# Nanobody mutations against a bacterial MaoC family dehydratase

Target, a MaoC family dehydratase from Bacteria: MKSKKTFGVNLDKIQIGMQESYSCIITEEQVVKFAELSGDKNPIHLDEQYASKSRYKKRLAHGLFCASFFSAMFGTKLPGEGCVYANQKLYFKRPIYIGDMVEASIEVLKIDYAKKKVIFKTICRVKNKIAIDGEAEIFIP

Starting nanobody, the first reference, numbered sequentially along the chain: QVQLQESGGGLVQAGGSLRLSCAVSGIEDPPYNAYWYRQAPGKQRELVAIIFEDGDTSYADSAKGRFTISRDNTKNTVYLQMDNLKPEDTAVYYCNAFDEVDEYWGQGTQVTVSS

Predicted complex (target, then binder):
């Protein structure tokens, strides 16, 4: 069997304004699994009684878990396989609770052909309000 | 209490020019990134141009060489100069900006380019 597939997306196929999205309801199981994988076992995420006494009143999803959806889109959709996630700026503007529907999106803002880098707007929304704002830098070898 | 108000749209013949304005009030710590999007009937909204807080700019392929985004910080106004307009540029044009709290959109201004 012969495979001649070229790895990676062609930078010439990337255009300003290209976008992808991903939607996910945040579950308790996801938050527990993320806590175990990451080591972030802060009771604000895991202990309902502890969270009920906080300013948030309910357990929060980890902001970085929700931001991880950007990585999934970069690596599997746009640009796709072969890209390198080089830099990420994040601003956590609103809490995300277990049970929330998160709408994650990425959009191409700038392309540096000489350095083979693409700048993306990265946003998570809940109920059409921004919960996570930021920009990512993706290298396309 | 951020408000974005677009103006300057209208009807123009192909090959003509328009200058769109977006008056921005309530954002207290300029500079900021500002964006122009457009949406034609039945189509997804698409990015047209960006001016970054450092003054760098970026353009969609459909806009390169014909459109120029700029900003006047003394008037808190973002502009889109559109030259050599084509019927496919017909759309509602929206400005968009962010502050530390939220994302904001204007109501849009209609641009119609006749052949």
């Amino acid at each position: 069997m012969k495979s001649k597939k070229t790895f990676g997306v062609n930078l010439d196929k990337i255009q300003i304004g290209m976008q992808e999205s991903y939607s996910c309801i945040i579950t308790e199981e996801q938050v527990v699994k993320f806590a175990e994988l990451s080591g972030d076992k802060n009771p604000i995420h895991l202990d309902e009684q502890y969270a009920s006494k906080s300013r948030y009143k309910k357990r929060l999803a980890h902001g970085l878990f929700c931001a991880s959806f950007f990585s999934a889109m970069f690596g599997t959709k746009l640009p796709g396989e072969g890209c390198v996630y080089a830099n990420q700026k994040l601003y956590f503007k609103r809490p995300i609770y277990i049970g929330d529907m998160v709408e994650a999106s990425i959009e191409v803002l700038k392309i540096d052909y000489a350095k083979k880098k693409v700048i993306f707007k990265t946003i998570c929304r809940v109920k059409n309000k921004i919960a996570i704002d930021g920009e990512a830098e993706i290298f396309i070898p | 209490q951020v408000q974005l108000q677009e103006s300057g749209g209208g009807l123009v013949q192909a090959g003509g020019s328009l200058r769109l304005s977006c008056a921005v009030s309530g954002i207290e710590d300029p500079p900021y990134n500002a964006y122009w999007y457009r949406q034609a009937p039945g189509k997804q909204r698409e990015l047209v141009a960006i001016i970054f807080e450092d003054g760098d700019t970026s353009y969609a392929d459909s806009a390169k060489g014909r459109f120029t985004i700029s900003r006047d910080n003394t008037k808190n106004t973002v502009y889109l100069q559109m030259d050599n307009l084509k019927p496919e540029d017909t759309a509602v044009y929206y400005c968009n900006a962010f502050d530390e709290v939220d994302e904001y959109w204007g109501q849009g201004t209609q641009v119609t380019v006749s052949s």

All structures and binding effects described here are computational predictions; none was measured in an experiment.

## Ser58Gln

Ser58 lies in CDR2 of the nanobody, where its side chain hydrogen-bonds to the backbone of target Leu109. This mutation keeps a polar group but makes the side chain longer and bulkier. The mutant is predicted to bind far more weakly, and the reference stays as it was. The model does not settle on a reliable placement for Gln58, so its new contacts cannot be described. The likely reason is size: a small hydroxyl side chain may suit this spot better than a longer amide.

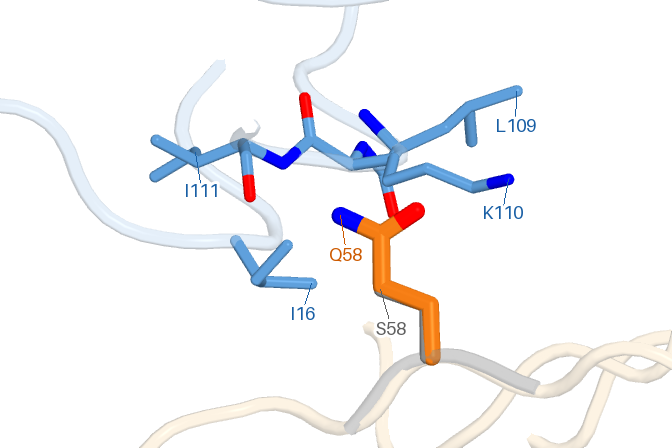
Close-up of Ser58Gln laid onto the reference pose, with the old side chain in gray, the new one in orange, and target residues Ile16, Leu109, Lys110 and Ile111 in blue. Here and below, any dashes link polar atoms that lie close in one sampled model; some don't hold up in repeat predictions, and the text doesn't count them.

## Ser58Asn + Phe98Arg

Two nanobody positions change together. Ser58 again gives up the side chain that hydrogen-bonds to the backbone of target Leu109. In CDR3, Phe98 packs against target Lys121, Ile123, Ile130 and Asp133, and arginine replaces its aromatic ring with a long, positively charged chain. Predicted binding is greatly reduced, and neither mutation is kept. Neither new side chain has a dependable modelled position. Arginine probably suits the two isoleucines and the lysine poorly, although it could in principle pair with Asp133. The trial cannot divide the loss between the two mutations.

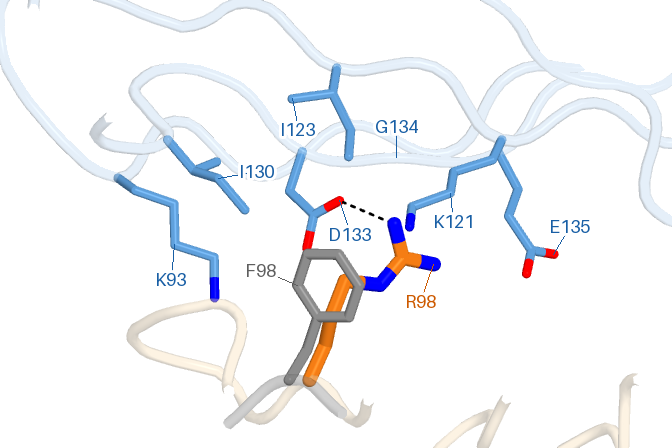
Close-up of Phe98Arg with target residues Lys93, Lys121, Ile123, Ile130, Asp133, Gly134 and Glu135.

## Ile50Met

Ile50, in CDR2, packs against target Leu109. Methionine is also hydrophobic, but it is unbranched and more flexible. The mutation is expected to reduce affinity by a wide margin, so isoleucine remains in the reference. No trustworthy arrangement emerges for Met50. Since hydrophobic character is retained, the difference in shape is the plausible cause, though the contacts do not demonstrate it.

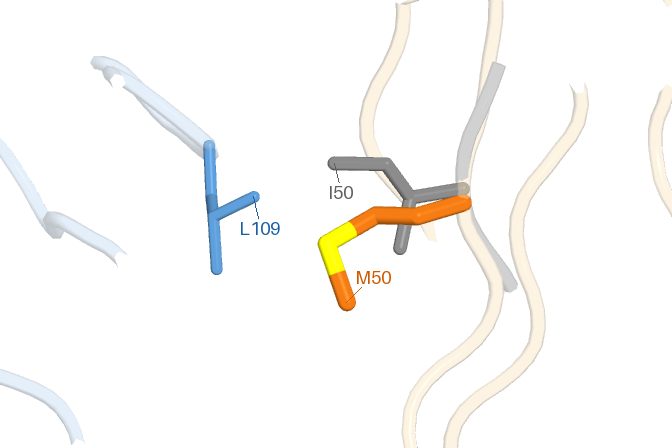
Close-up of Ile50Met with target residue Leu109.

## Tyr59Leu + Asp99Leu

Tyr59, at the CDR2 end of the nanobody, makes only marginal contact with target Ile16. Asp99, in CDR3, forms a hydrogen bond to target Lys93 through its backbone, not its side chain. Leucine at both positions removes an aromatic ring from one and a negative charge from the other. The double mutant is predicted to destabilize the complex severely, and the reference is unchanged. Neither leucine is placed with confidence. Losing a negative charge near a lysine may contribute, but the two mutations are not separated here.

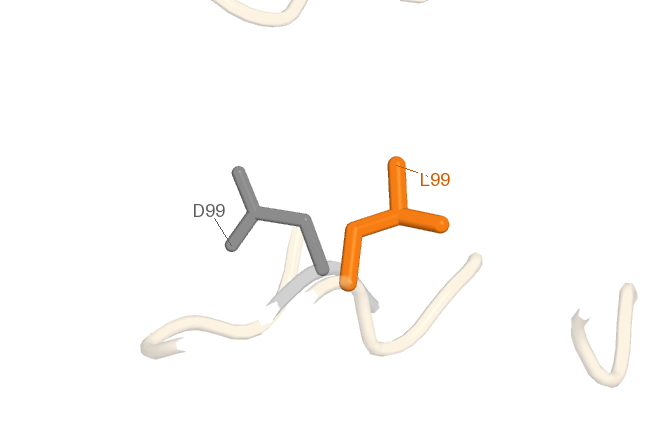
Close-up of Asp99Leu, where no target residue is close enough to be drawn.

## Phe98Ala + Asp102Glu

Both mutations are in CDR3. Phe98 packs against target Lys121, Ile123, Ile130 and Asp133, and alanine removes nearly all of that bulk. Asp102 forms a salt bridge with target Arg94; glutamate keeps the charge on a longer side chain. Affinity is expected to fall sharply, and both original residues stay. The model offers no firm position for either replacement. Lost hydrophobic surface at position 98 is a reasonable explanation, but a contribution from the longer acid cannot be excluded.

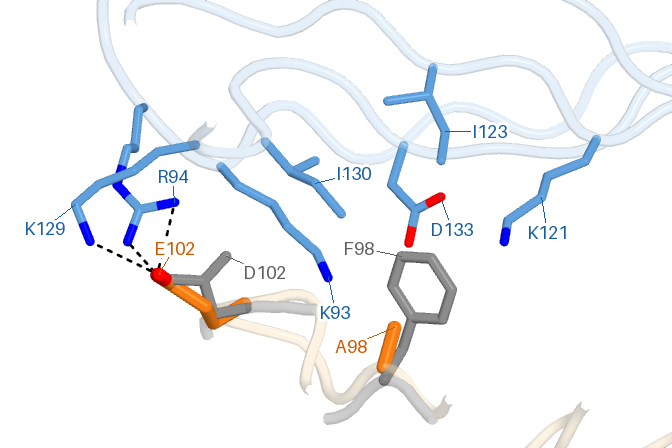
Close-up of Phe98Ala and Asp102Glu with target residues Lys93, Arg94, Lys121, Ile123, Lys129, Ile130 and Asp133.

## Tyr35Trp

Tyr35, in CDR1, packs against target Leu109 and Lys121. Tryptophan remains aromatic but is larger. Predicted binding is much reduced, and tyrosine is retained. Trp35 has no well-defined modelled contacts. Because aromaticity is preserved, the added bulk is the likelier problem.

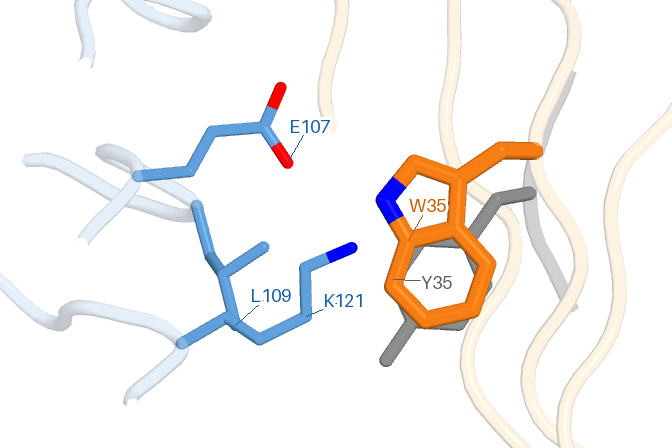
Close-up of Tyr35Trp with target residues Glu107, Leu109 and Lys121.

## Tyr59Trp + Glu103Ser

Tyr59 has its slight contact with target Ile16. Glu103, in CDR3, does more: it forms a salt bridge with target Arg125 and packs against target Ile130. Tryptophan enlarges the first side chain, while serine shortens the second and removes its charge. The pair is predicted to bind far more weakly, so neither mutation is carried forward. The positions of both new residues remain uncertain. Serine cannot replace the salt bridge to Arg125, which probably matters, but the trial does not isolate it from the tryptophan.

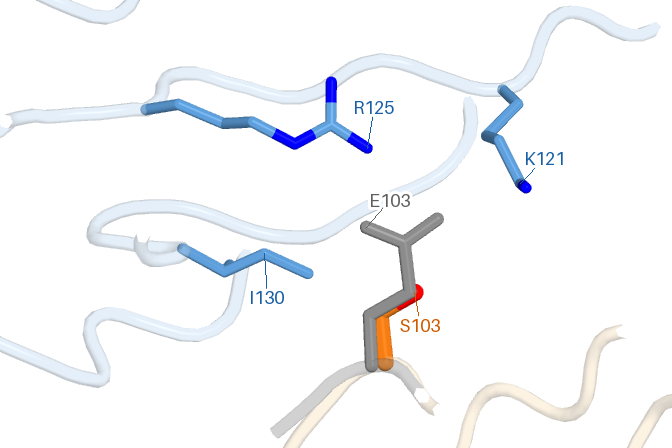
Close-up of Glu103Ser laid onto the reference pose, with target residues Lys121, Arg125 and Ile130.

## Tyr32Thr + Tyr59Phe

Tyr32, in CDR1, has no lasting contact with the target, and Tyr59 only grazes target Ile16. Threonine makes the first side chain smaller and non-aromatic; phenylalanine keeps the ring of the second but drops its hydroxyl. The double mutant is predicted to bind more tightly, and both mutations enter the reference. Thr32 still has no stable target contact, and Phe59 still only grazes Ile16. Elsewhere, nanobody Leu47 no longer packs against Ile16. The contacts therefore do not explain the gain, nor do they show which mutation provides it.

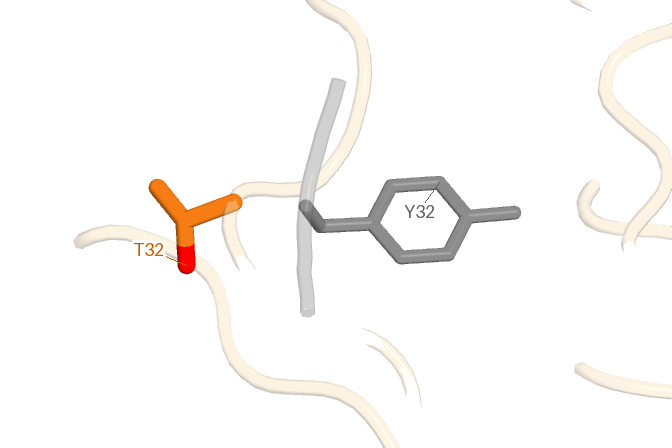
Close-up of Tyr32Thr, where no target residue is close enough to be drawn.

## Asp99Gly

Asp99 of the nanobody hydrogen-bonds to target Lys93 through its backbone. Glycine removes the side chain while leaving the backbone available. Predicted binding is reduced, though this is not among the severe losses, and Asp99 stays in the reference. Gly99 keeps the backbone hydrogen bond to Lys93. Leu47 regains its packing against target Ile16, but Asn96 in CDR3 loses its hydrogen bond to target Lys121. The missing negative charge, or glycine's greater flexibility, may contribute.

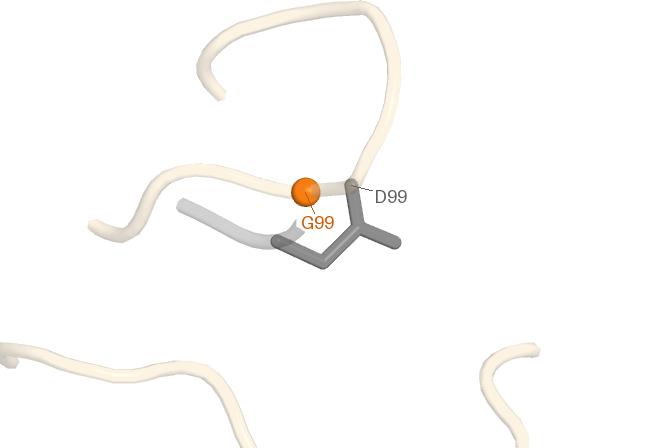
Close-up of Asp99Gly, where no target residue is close enough to be drawn.

## Glu103Tyr

Glu103 joins its salt bridge with target Arg125 to packing against target Ile130. Tyrosine could still offer a surface for packing, but it lacks the negative charge. This single mutation is predicted to destabilize the complex strongly, and glutamate remains. No settled contacts are available for Tyr103. Loss of the charge opposite Arg125 is the simplest explanation.

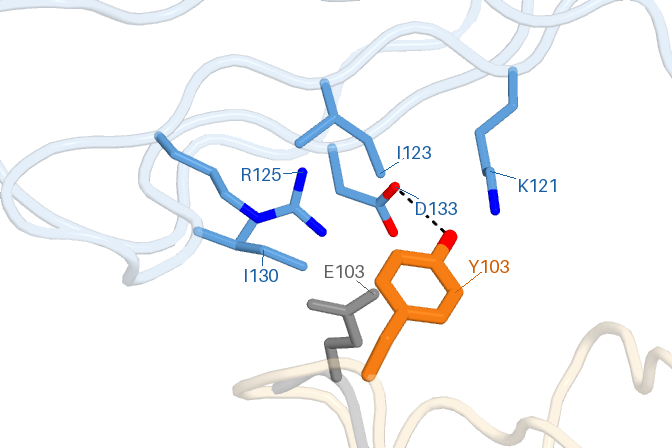
Close-up of Glu103Tyr with target residues Lys121, Ile123, Arg125, Ile130 and Asp133.

## Phe52Val

Phe52, in CDR2, packs against target Leu109 and Lys110. Valine is hydrophobic too, but smaller and without a ring. Affinity is expected to drop steeply, leaving phenylalanine in the reference. Val52 lacks a reliable modelled placement. It probably offers too little surface to replace the aromatic side chain.

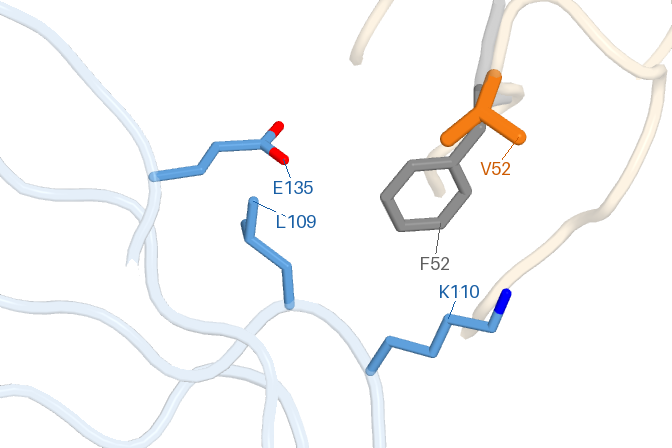
Close-up of Phe52Val laid onto the reference pose, with target residues Leu109, Lys110 and Glu135.

## Phe98Trp + Glu103Phe

Phe98 packs against target Lys121, Ile123, Ile130 and Asp133, while Glu103 contacts target Arg125 and Ile130. Tryptophan enlarges the ring at 98, and phenylalanine replaces the acid at 103. The combination is predicted to bind much more weakly, and the reference does not change. Neither aromatic replacement has a clear position. The lost negative charge opposite Arg125 is a likely factor; whether tryptophan alone would be tolerated remains open.

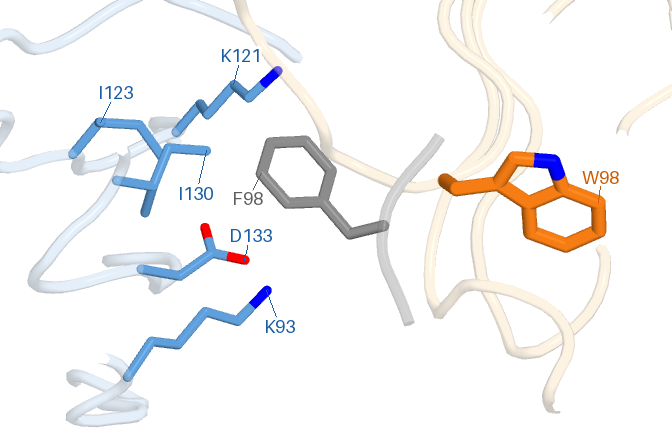
Close-up of Phe98Trp with target residues Lys93, Lys121, Ile123, Ile130 and Asp133.

## Phe52Asp + Asp102Thr

Phe52 packs against target Leu109 and Lys110, and Asp102 forms a salt bridge with target Arg94. Aspartate introduces a charge at the first position; threonine removes one at the second. Predicted binding is drastically reduced, and both original residues stay. The new contacts cannot be assigned. Losing hydrophobic surface at 52 and a negative charge at 102 could both be harmful, but their shares are unknown.

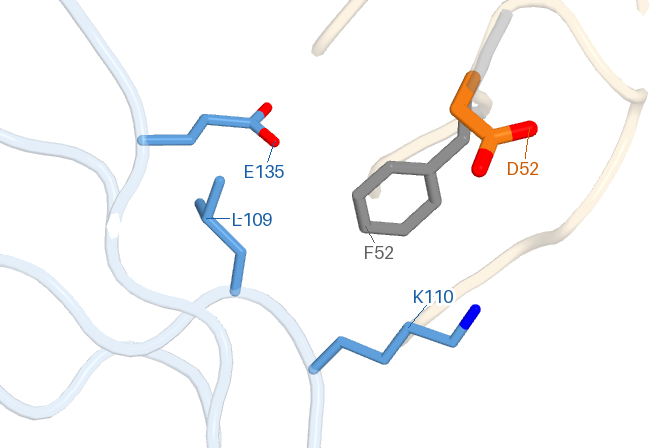
Close-up of Phe52Asp laid onto the reference pose, with target residues Leu109, Lys110 and Glu135.

## Asp99Trp

The backbone of Asp99 hydrogen-bonds to target Lys93. Tryptophan substitutes a large aromatic side chain for a small acidic one. The mutation is expected to reduce affinity greatly, so aspartate is kept. Trp99 is not confidently placed. Its bulk, together with the lost negative charge, may disfavor the arrangement.

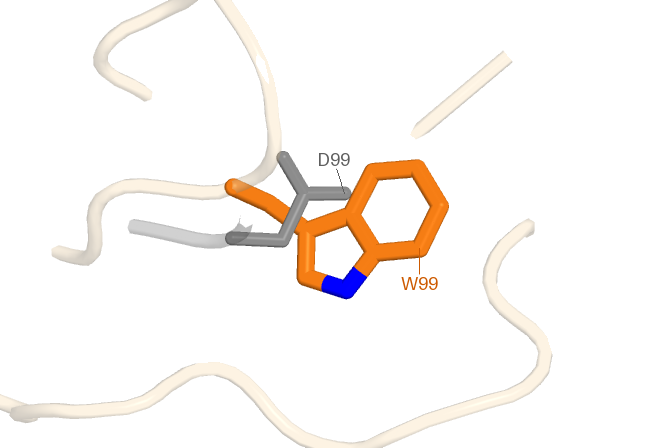
Close-up of Asp99Trp, where no target residue is close enough to be drawn.

## Asn33Arg

Asn33, in CDR1, hydrogen-bonds to target Glu135. Arginine is longer and positively charged. It is predicted to stabilize the complex, and the mutation joins the reference. Arg33 forms a salt bridge with target Asp133 in place of the hydrogen bond to Glu135. Ser58 also packs against target Lys110, and the backbone hydrogen bond to Lys93 passes from Asp99 to Glu100. Phe98 no longer packs against Lys121. A positive charge facing an acidic part of the target is the likely source of the gain.

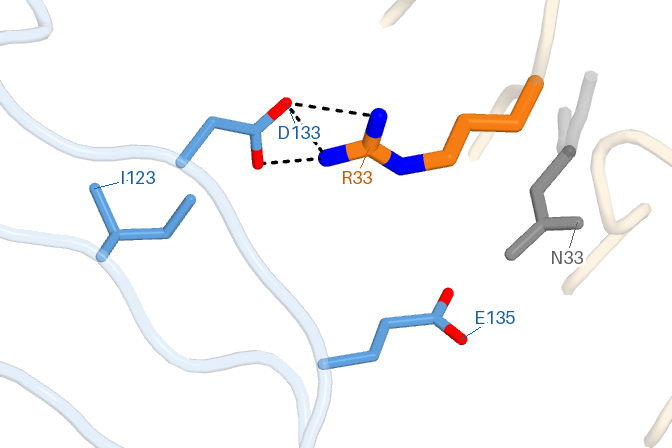
Close-up of Asn33Arg with target residues Ile123, Asp133 and Glu135.

## The final design

The best design carries Tyr32Thr, Asn33Arg and Tyr59Phe. It is predicted to bind far more tightly than the starting nanobody, with a confidently modelled interface.

Final nanobody: QVQLQESGGGLVQAGGSLRLSCAVSGIEDPPTRAYWYRQAPGKQRELVAIIFEDGDTSFADSAKGRFTISRDNTKNTVYLQMDNLKPEDTAVYYCNAFDEVDEYWGQGTQVTVSS

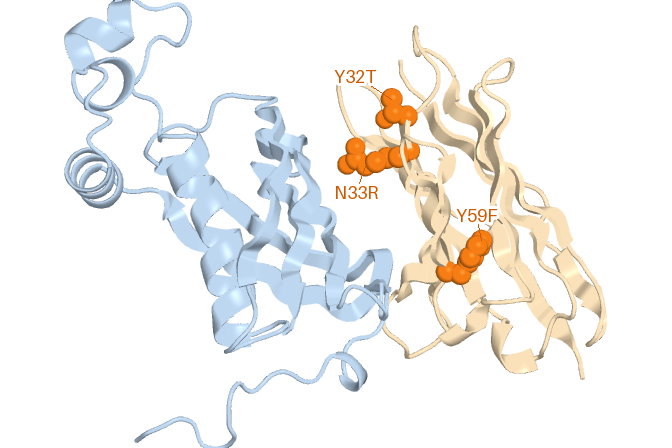
The whole final complex, with the target in pale blue, the binder in pale orange, and side chains that differ from the start shown as orange spheres.

## What this target wants from a binder

The predictions favor a hydrophobic and aromatic center framed by matched charges. Around target Leu109, they favor nanobody Tyr35, Ile50 and Phe52; even the conservative changes Tyr35Trp, Ile50Met and Phe52Val are costly. Ser58 appears to need a small hydroxyl side chain: glutamine alone is strongly unfavorable, and asparagine fails in a pair.

In CDR3, phenylalanine at 98 suits target Ile123 and Ile130. Its arginine, alanine and tryptophan replacements all coincide with large losses, but always alongside another mutation. Glu103 has firmer support, since tyrosine alone is strongly unfavorable; an acid there pairs with target Arg125. Asp102 pairs with target Arg94, although its own importance is never isolated. Aspartate is also preferred at 99, where glycine costs less than tryptophan.

At position 33, the predictions favor a positive charge that can reach target Asp133. Positions 32 and 59 have little or no direct contact, yet threonine and phenylalanine there help as a pair for reasons the contacts do not reveal. The changes to avoid are extra bulk at 35 or 58, lost aromatic surface at 52, and lost negative charge at 103.